# Minibinder design review: pyridoxamine 5'-phosphate oxidase N-terminal domain-containing protein

Target sequence: MLSDNTKEFLAGNHQAVLTTFRRDGGAQMSIITVGAYRAGAAFTTTDDRAKLMNLKRNPRCSLLVSQDSWRSYVVLEGQAHVLAADNTDAEELKHALRDVYRSASGGKEHPDWDDYDRAMVEDKRAAVVVVPDRVYGTAV

Starting minibinder: SIRRVLRYLSPSMLDRIFREFSDSDPDDVIEQIIEYLRQNGNFTPEQLKKIRRELYIYRYLDN

All structures and binding effects described here were predicted by computation, and none was measured.

## Tyr56Arg and Leu61Ile

Both mutations fell in the binder's fourth helix, where Tyr56 rested on target Pro111 and Leu61 lay against target Tyr101 and Tyr116. Versus the starting design, this variant was predicted to bind far worse.

It had no reliable docked position. Losing a ring against the proline or moving the branch point of residue 61 could have spoiled the fit, but the two effects could not be separated. The starting design remained the running best.

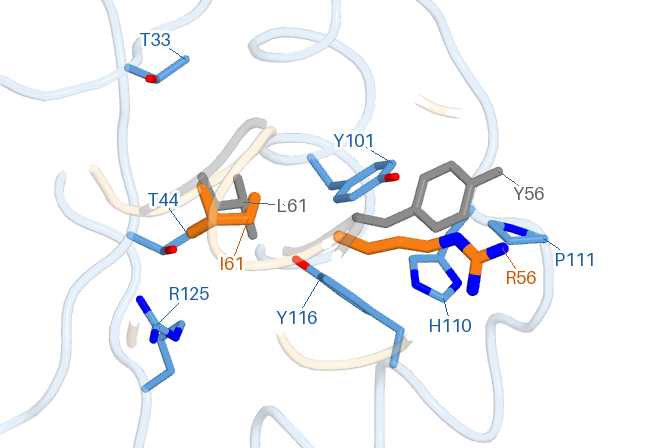
Tyr56Arg and Leu61Ile near target Tyr101, Pro111 and Tyr116, with old side chains in gray, new ones in orange and target residues in blue. The close-ups each come from a single predicted structure, whose polar contacts are dashed; only those that persist from model to model count as bonds in the text.

## Ser1Gly and Lys49Arg

Binder Ser1 only grazed target Asp123, while Lys49, in the fourth helix, formed a salt bridge with target Asp112 and leaned on Asp115. The modelled complex was tighter than that of the running best, and both mutations were carried forward.

Gly1 had no lasting contact. Arg49 moved the salt bridge to Asp115, though it also approached the target's positive Arg118. Binder Arg53 stopped packing on Asp115, and Asn63 drew away from target Ile31 and Ile32. Arginine's broad charged group may have suited the aspartate, although neither mutation was tried alone.

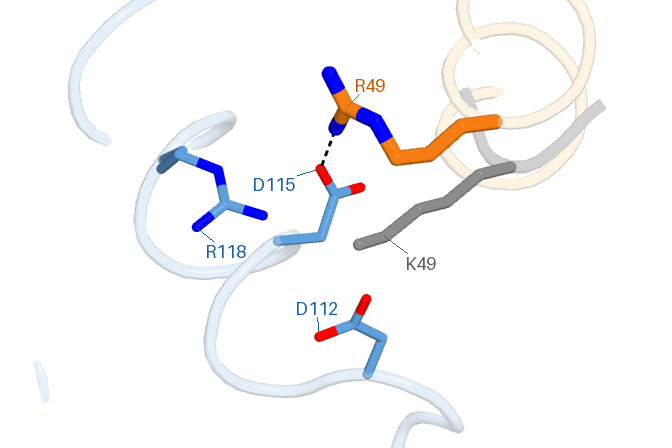
Lys49Arg with target Asp112, Asp115 and Arg118.

## Glu54His

Glu54, in the binder's fourth helix, held its negative charge close to target Asp123. Changing it to histidine enhanced predicted binding, and this variant became the running best.

His54 made no consistent contact with the target. The gain therefore probably came from relieving repulsion between two carboxylates, which can help without any new bond forming.

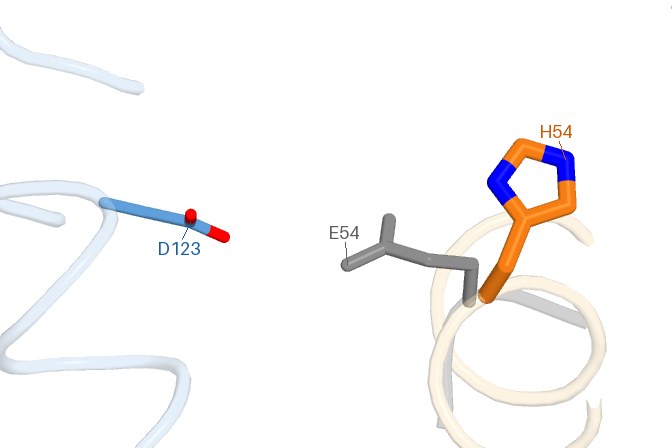
Glu54His beside target Asp123.

## Arg49Met and Leu61Tyr

Binder Arg49 was paired with target Asp115, and Leu61 sat against target Tyr101 and Tyr116. The computed outcome of replacing both was strongly negative for binding.

No dependable complex emerged, and the pair was dropped. Methionine could not form the salt bridge, and tyrosine may have been too bulky for the leucine's site. Either could have been enough.

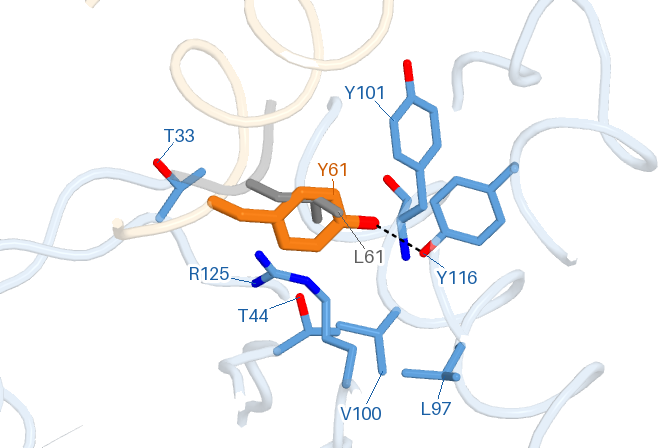
Leu61Tyr among target Thr44, Val100, Tyr101 and Tyr116.

## Tyr60Gln

Tyr60, late in the binder's fourth helix, lay across Tyr101 and Ser105 of a target helix and Lys108 of the following loop. The sequence containing Tyr60Gln was predicted to bind much more loosely and was set aside.

Its placement on the target became uncertain. As the only mutation, it showed that this position mattered, probably because a flexible, polar glutamine could not cover the surface that the broad ring had.

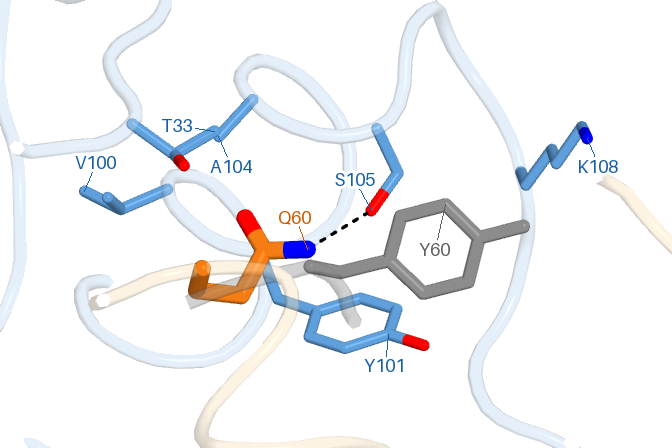
Tyr60Gln with target Tyr101, Ala104, Ser105 and Lys108.

## Arg49Glu

This mutation reversed the charge of binder Arg49, the salt-bridge partner of target Asp115. The predicted interface was far less stable, so arginine stayed.

The variant found no trustworthy binding position. Glutamate would have faced target Asp112 and Asp115, likely turning attraction into repulsion. Any help from the nearby target Arg118 was apparently too little to compensate.

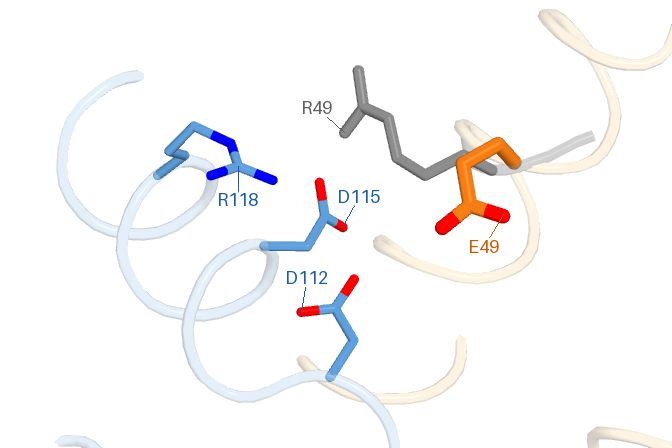
Arg49Glu laid onto the earlier design's pose, with target Asp112, Asp115 and Arg118.

## Ile57Tyr and Asn63Ala

Ile57, in the binder's fourth helix, touched target Met120, and the C-terminal Asn63 hydrogen-bonded to Thr33 on a target strand. Versus the running best, the double mutant was expected to bind far worse, and it was not kept.

Tyr57 reached target Ala119 as well as Met120 and hydrogen-bonded to Asp123. Ala63 rested on target Ile31 but lost the bond to Thr33. That loss, or strain from fitting the larger ring, may have outweighed the new contacts, though the contacts alone did not explain so steep a fall.

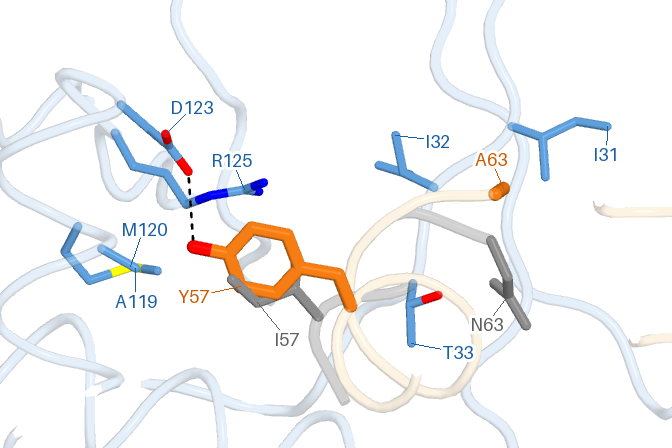
Ile57Tyr and Asn63Ala with target Ile31, Thr33, Ala119, Met120 and Asp123.

## Arg52Val and Leu61Met

Arg52, in the binder's fourth helix, just brushed target Pro111, while Leu61 nestled against target Tyr101 and Tyr116. The modelled complex was much looser than that of the running best, and both mutations were discarded.

There was no convincing pose to inspect. Methionine is hydrophobic but lacks leucine's branched shape, and valine is less favorable in a helix than arginine, so either packing or helix stability may have suffered.

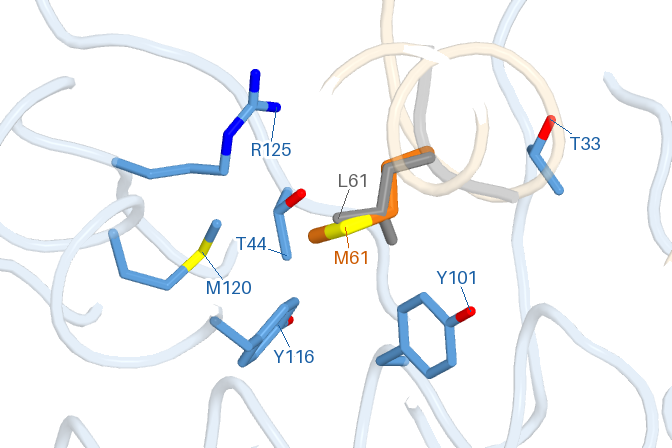
Leu61Met near target Thr44, Tyr101, Tyr116 and Met120.

## Tyr60Met and Leu61Lys

Binder Tyr60 and Leu61 both lay on target Tyr101, with Tyr60 extending to Ser105 and Lys108, and Leu61 to Tyr116. Replacing them severely impaired predicted binding, and the running best stood.

The variant could not be placed with any certainty. It had lost an aromatic ring and put a charge where a hydrophobic side chain had packed, each a plausible cause.

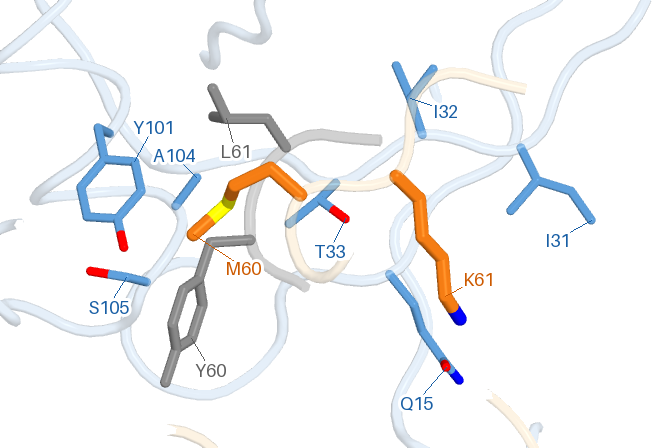
Tyr60Met and Leu61Lys with target Thr33, Tyr101, Ala104 and Ser105.

## Arg49Ser and Arg52Gln

These mutations removed two positive charges from the binder: Arg49, which bridged to target Asp115, and Arg52, which skimmed target Pro111. The computed effect on binding was strongly negative, and neither was retained.

Ser49 scarcely reached Asp115, and Gln52 met Pro111 only lightly. Binder Asn63 regained target Ile32, and Arg53 moved away from target Arg118, without rescuing the result. The missing salt bridge was the likeliest cause, consistent with Arg49Glu, although Gln52 may have contributed.

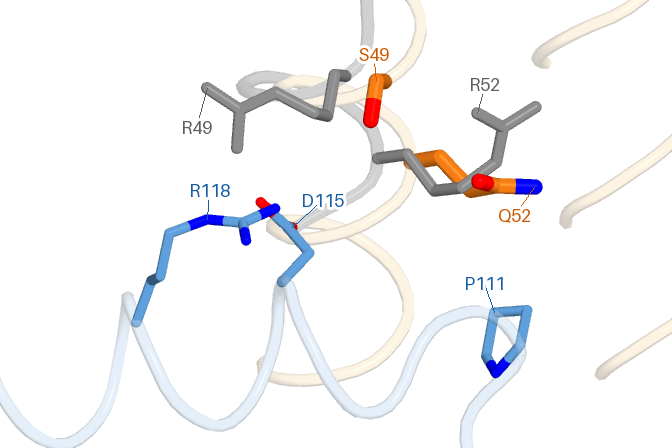
Arg49Ser and Arg52Gln with target Pro111, Asp115 and Arg118.

## Arg52Trp and Arg53Leu

Binder Arg52 had only a glancing contact with target Pro111. Its neighbor Arg53 formed salt bridges with target Asp115 and Glu122, lay on Ala119 and came close to the like-charged Arg118. The sequence containing both mutations was predicted to bind far more loosely and was abandoned.

No credible docking was found. Two large hydrophobic side chains may have been a poor match for this charged stretch of the target, but their separate effects were unknown.

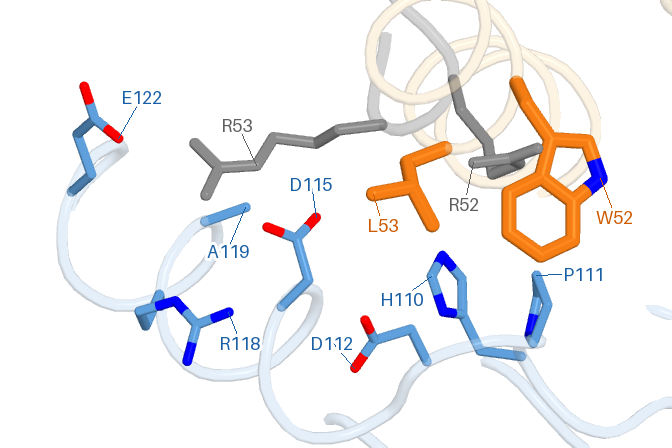
Arg52Trp and Arg53Leu near target Pro111, Asp115, Arg118 and Glu122.

## Lys50His and Arg53Thr

Lys50, in the binder's fourth helix, had no regular partner on the target. Arg53 bridged to target Asp115 and Glu122, touched Ala119 and sat near Arg118. With both mutations the predicted interface was more stable, and the variant became the running best.

His50 hydrogen-bonded to target Asp115 and Arg118 and packed against the latter. Thr53 lay against target His110, Asp115 and Tyr116, with a hydrogen bond to Asp115 and a backbone hydrogen bond to His110. Elsewhere on the binder, Arg49 gained a salt bridge to target Asp112 and cleared Arg118, Arg52 settled onto Pro111, and Tyr56 reached His110.

The shorter residue at 53 may have let the helix seat closer, with hydrogen bonds and reduced repulsion repaying the lost salt bridges. The credit belonged to the pair.

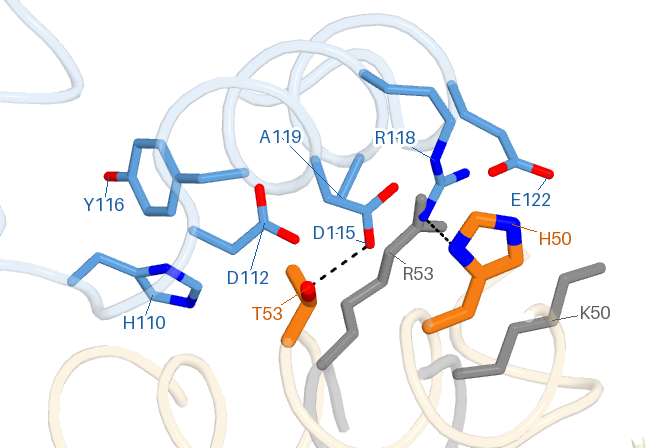
Lys50His and Arg53Thr with target His110, Asp115, Tyr116, Arg118 and Glu122.

## Ile34Val

Ile34, in the binder's third helix, did not engage the target. Versus the running best, Ile34Val was predicted to bind about equally well, and it was not adopted.

Val34 also stayed clear of the target. Trimming a methyl group away from the interface presumably left the binding surface intact.

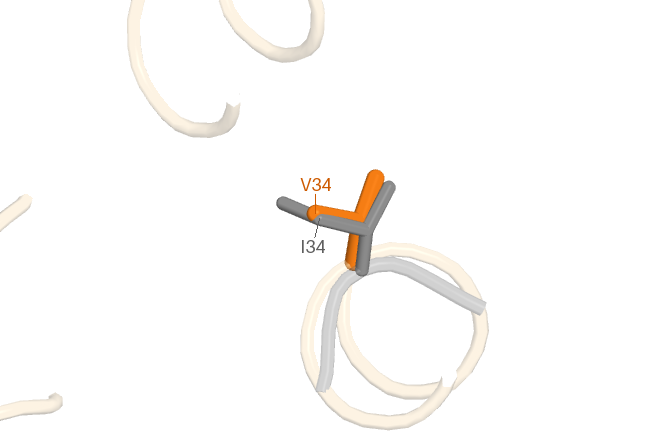
Ile34Val, with no target residue close enough to be drawn.

## Arg52Tyr

Binder Arg52 by now packed against Pro111 in the target loop. The complex with Arg52Tyr was modelled as less tight than the running best, so arginine was retained.

Tyr52 still packed on Pro111, so the contacts did not explain the decline. Arginine's flexibility, or its positive charge near an acidic region, may have been useful.

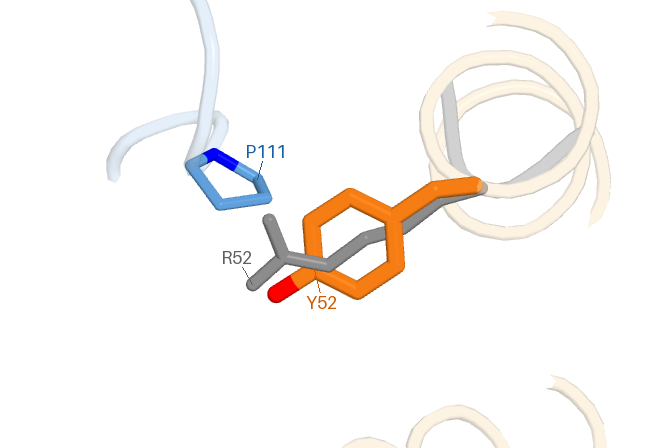
Arg52Tyr against target Pro111.

## Arg3Gln

Arg3, in the binder's first helix, had no persistent target contact. Changing it to glutamine had essentially no net effect on predicted binding, and the running best was unchanged.

Gln3 found no partner either, suggesting that this charge mattered little. Binder Leu61 lost a contact it had by then made with target Thr44, at no evident cost.

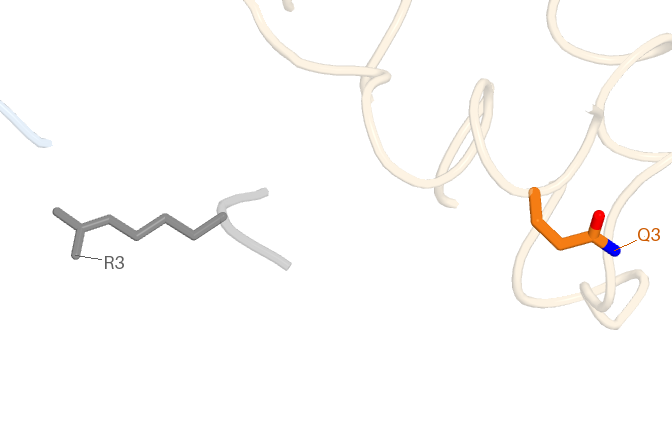
Arg3Gln, with the old binder laid onto the new pose and no target residue close enough to be drawn.

## Asp28Thr and Gln32Glu

Asp28 and Gln32 both sat in the binder's third helix without a firm hold on the target. The computed outcome of mutating them was roughly flat, and they were left as they had been.

Neither new residue engaged the target, and binder Tyr56 slipped off target His110. The pair moved a negative charge along the helix, apparently too far from any partner to matter.

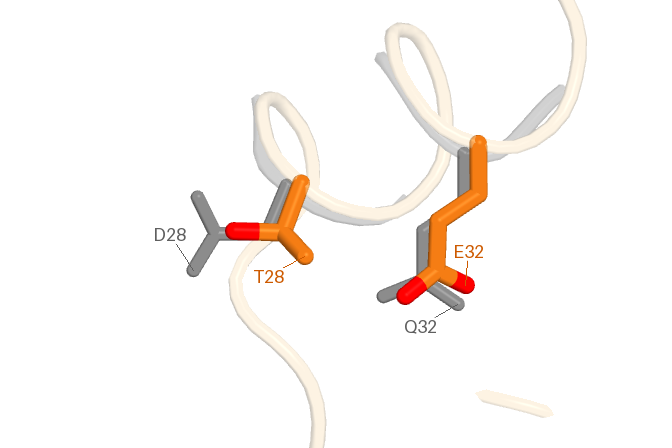
Asp28Thr and Gln32Glu, with no target residue close enough to be drawn.

## Arg59Ala and Asn63Arg

Binder Arg59, in the fourth helix, had no stable target contact, whereas Asn63 lay on target Ile31 and Ile32 and hydrogen-bonded to Thr33. The sequence containing both mutations bound with about unchanged tightness in the prediction and was not taken forward.

Ala59 remained out of contact, and Arg63 only grazed Ile31 and Thr33. Binder Glu46 gained a salt bridge to target Arg118 but neared Asp115, while Arg49 again approached Arg118. These shifts may have offset one another. The Thr33 bond appeared dispensable here, which cast some suspicion on Tyr57 in the earlier Ile57Tyr and Asn63Ala variant.

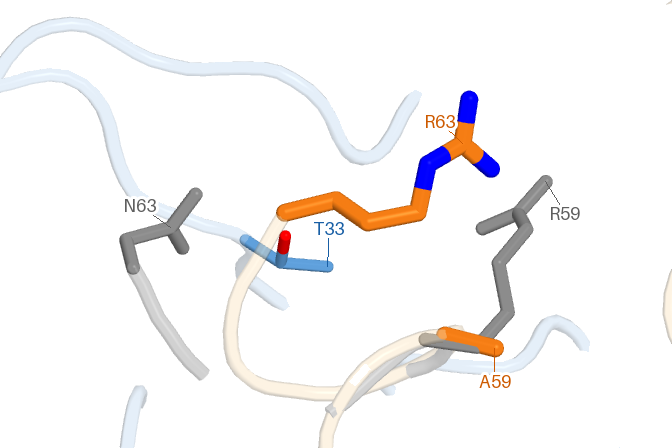
Arg59Ala and Asn63Arg near target Thr33, with the old binder laid onto the new pose.

## The final design and what the target wants

The best design overall carried Ser1Gly, Lys49Arg, Lys50His, Arg53Thr and Glu54His. Its interface was modelled with confidence, and it was predicted to bind far better than the start.

Final sequence: GIRRVLRYLSPSMLDRIFREFSDSDPDDVIEQIIEYLRQNGNFTPEQLRHIRTHLYIYRYLDN

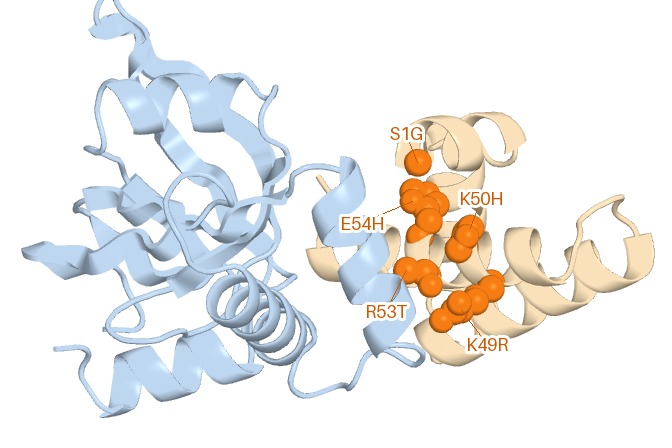
The whole final complex, with the target in pale blue, the binder in pale orange and side chains that differ from the start as orange spheres.

The predictions favored an interface carried by the binder's fourth helix, with one hydrophobic end and one polar end. At the hydrophobic end, they favored aromatic Tyr60 across target Tyr101, Ser105 and Lys108, and Leu61 against Thr44, Tyr101 and Tyr116. Alongside these, binder Ile57 covered target Tyr116 and Met120, and Tyr56 covered His110 and Pro111. Every variant that altered one of these four binder residues fared far worse, though only position 60 was tested alone.

At the polar end, the predictions favored a positive side chain at binder position 49, facing target Asp112 and Asp115, and arginine over tyrosine at 52. They also favored hydrogen-bonding His50 together with small, polar Thr53 around target Asp115. Around the rim, binder Asp25 and Asp27 paired with target Lys108, and Asp62 with Arg125, but these salt bridges were never tested. The terminal position 63 seemed more forgiving.

The predictions argued against an acid at binder position 49 or 54, and against replacing the ring at 60 or reshaping the leucine at 61. Mutations at binder positions 3, 28, 32 and 34, which lacked target contacts, offered no predicted gain.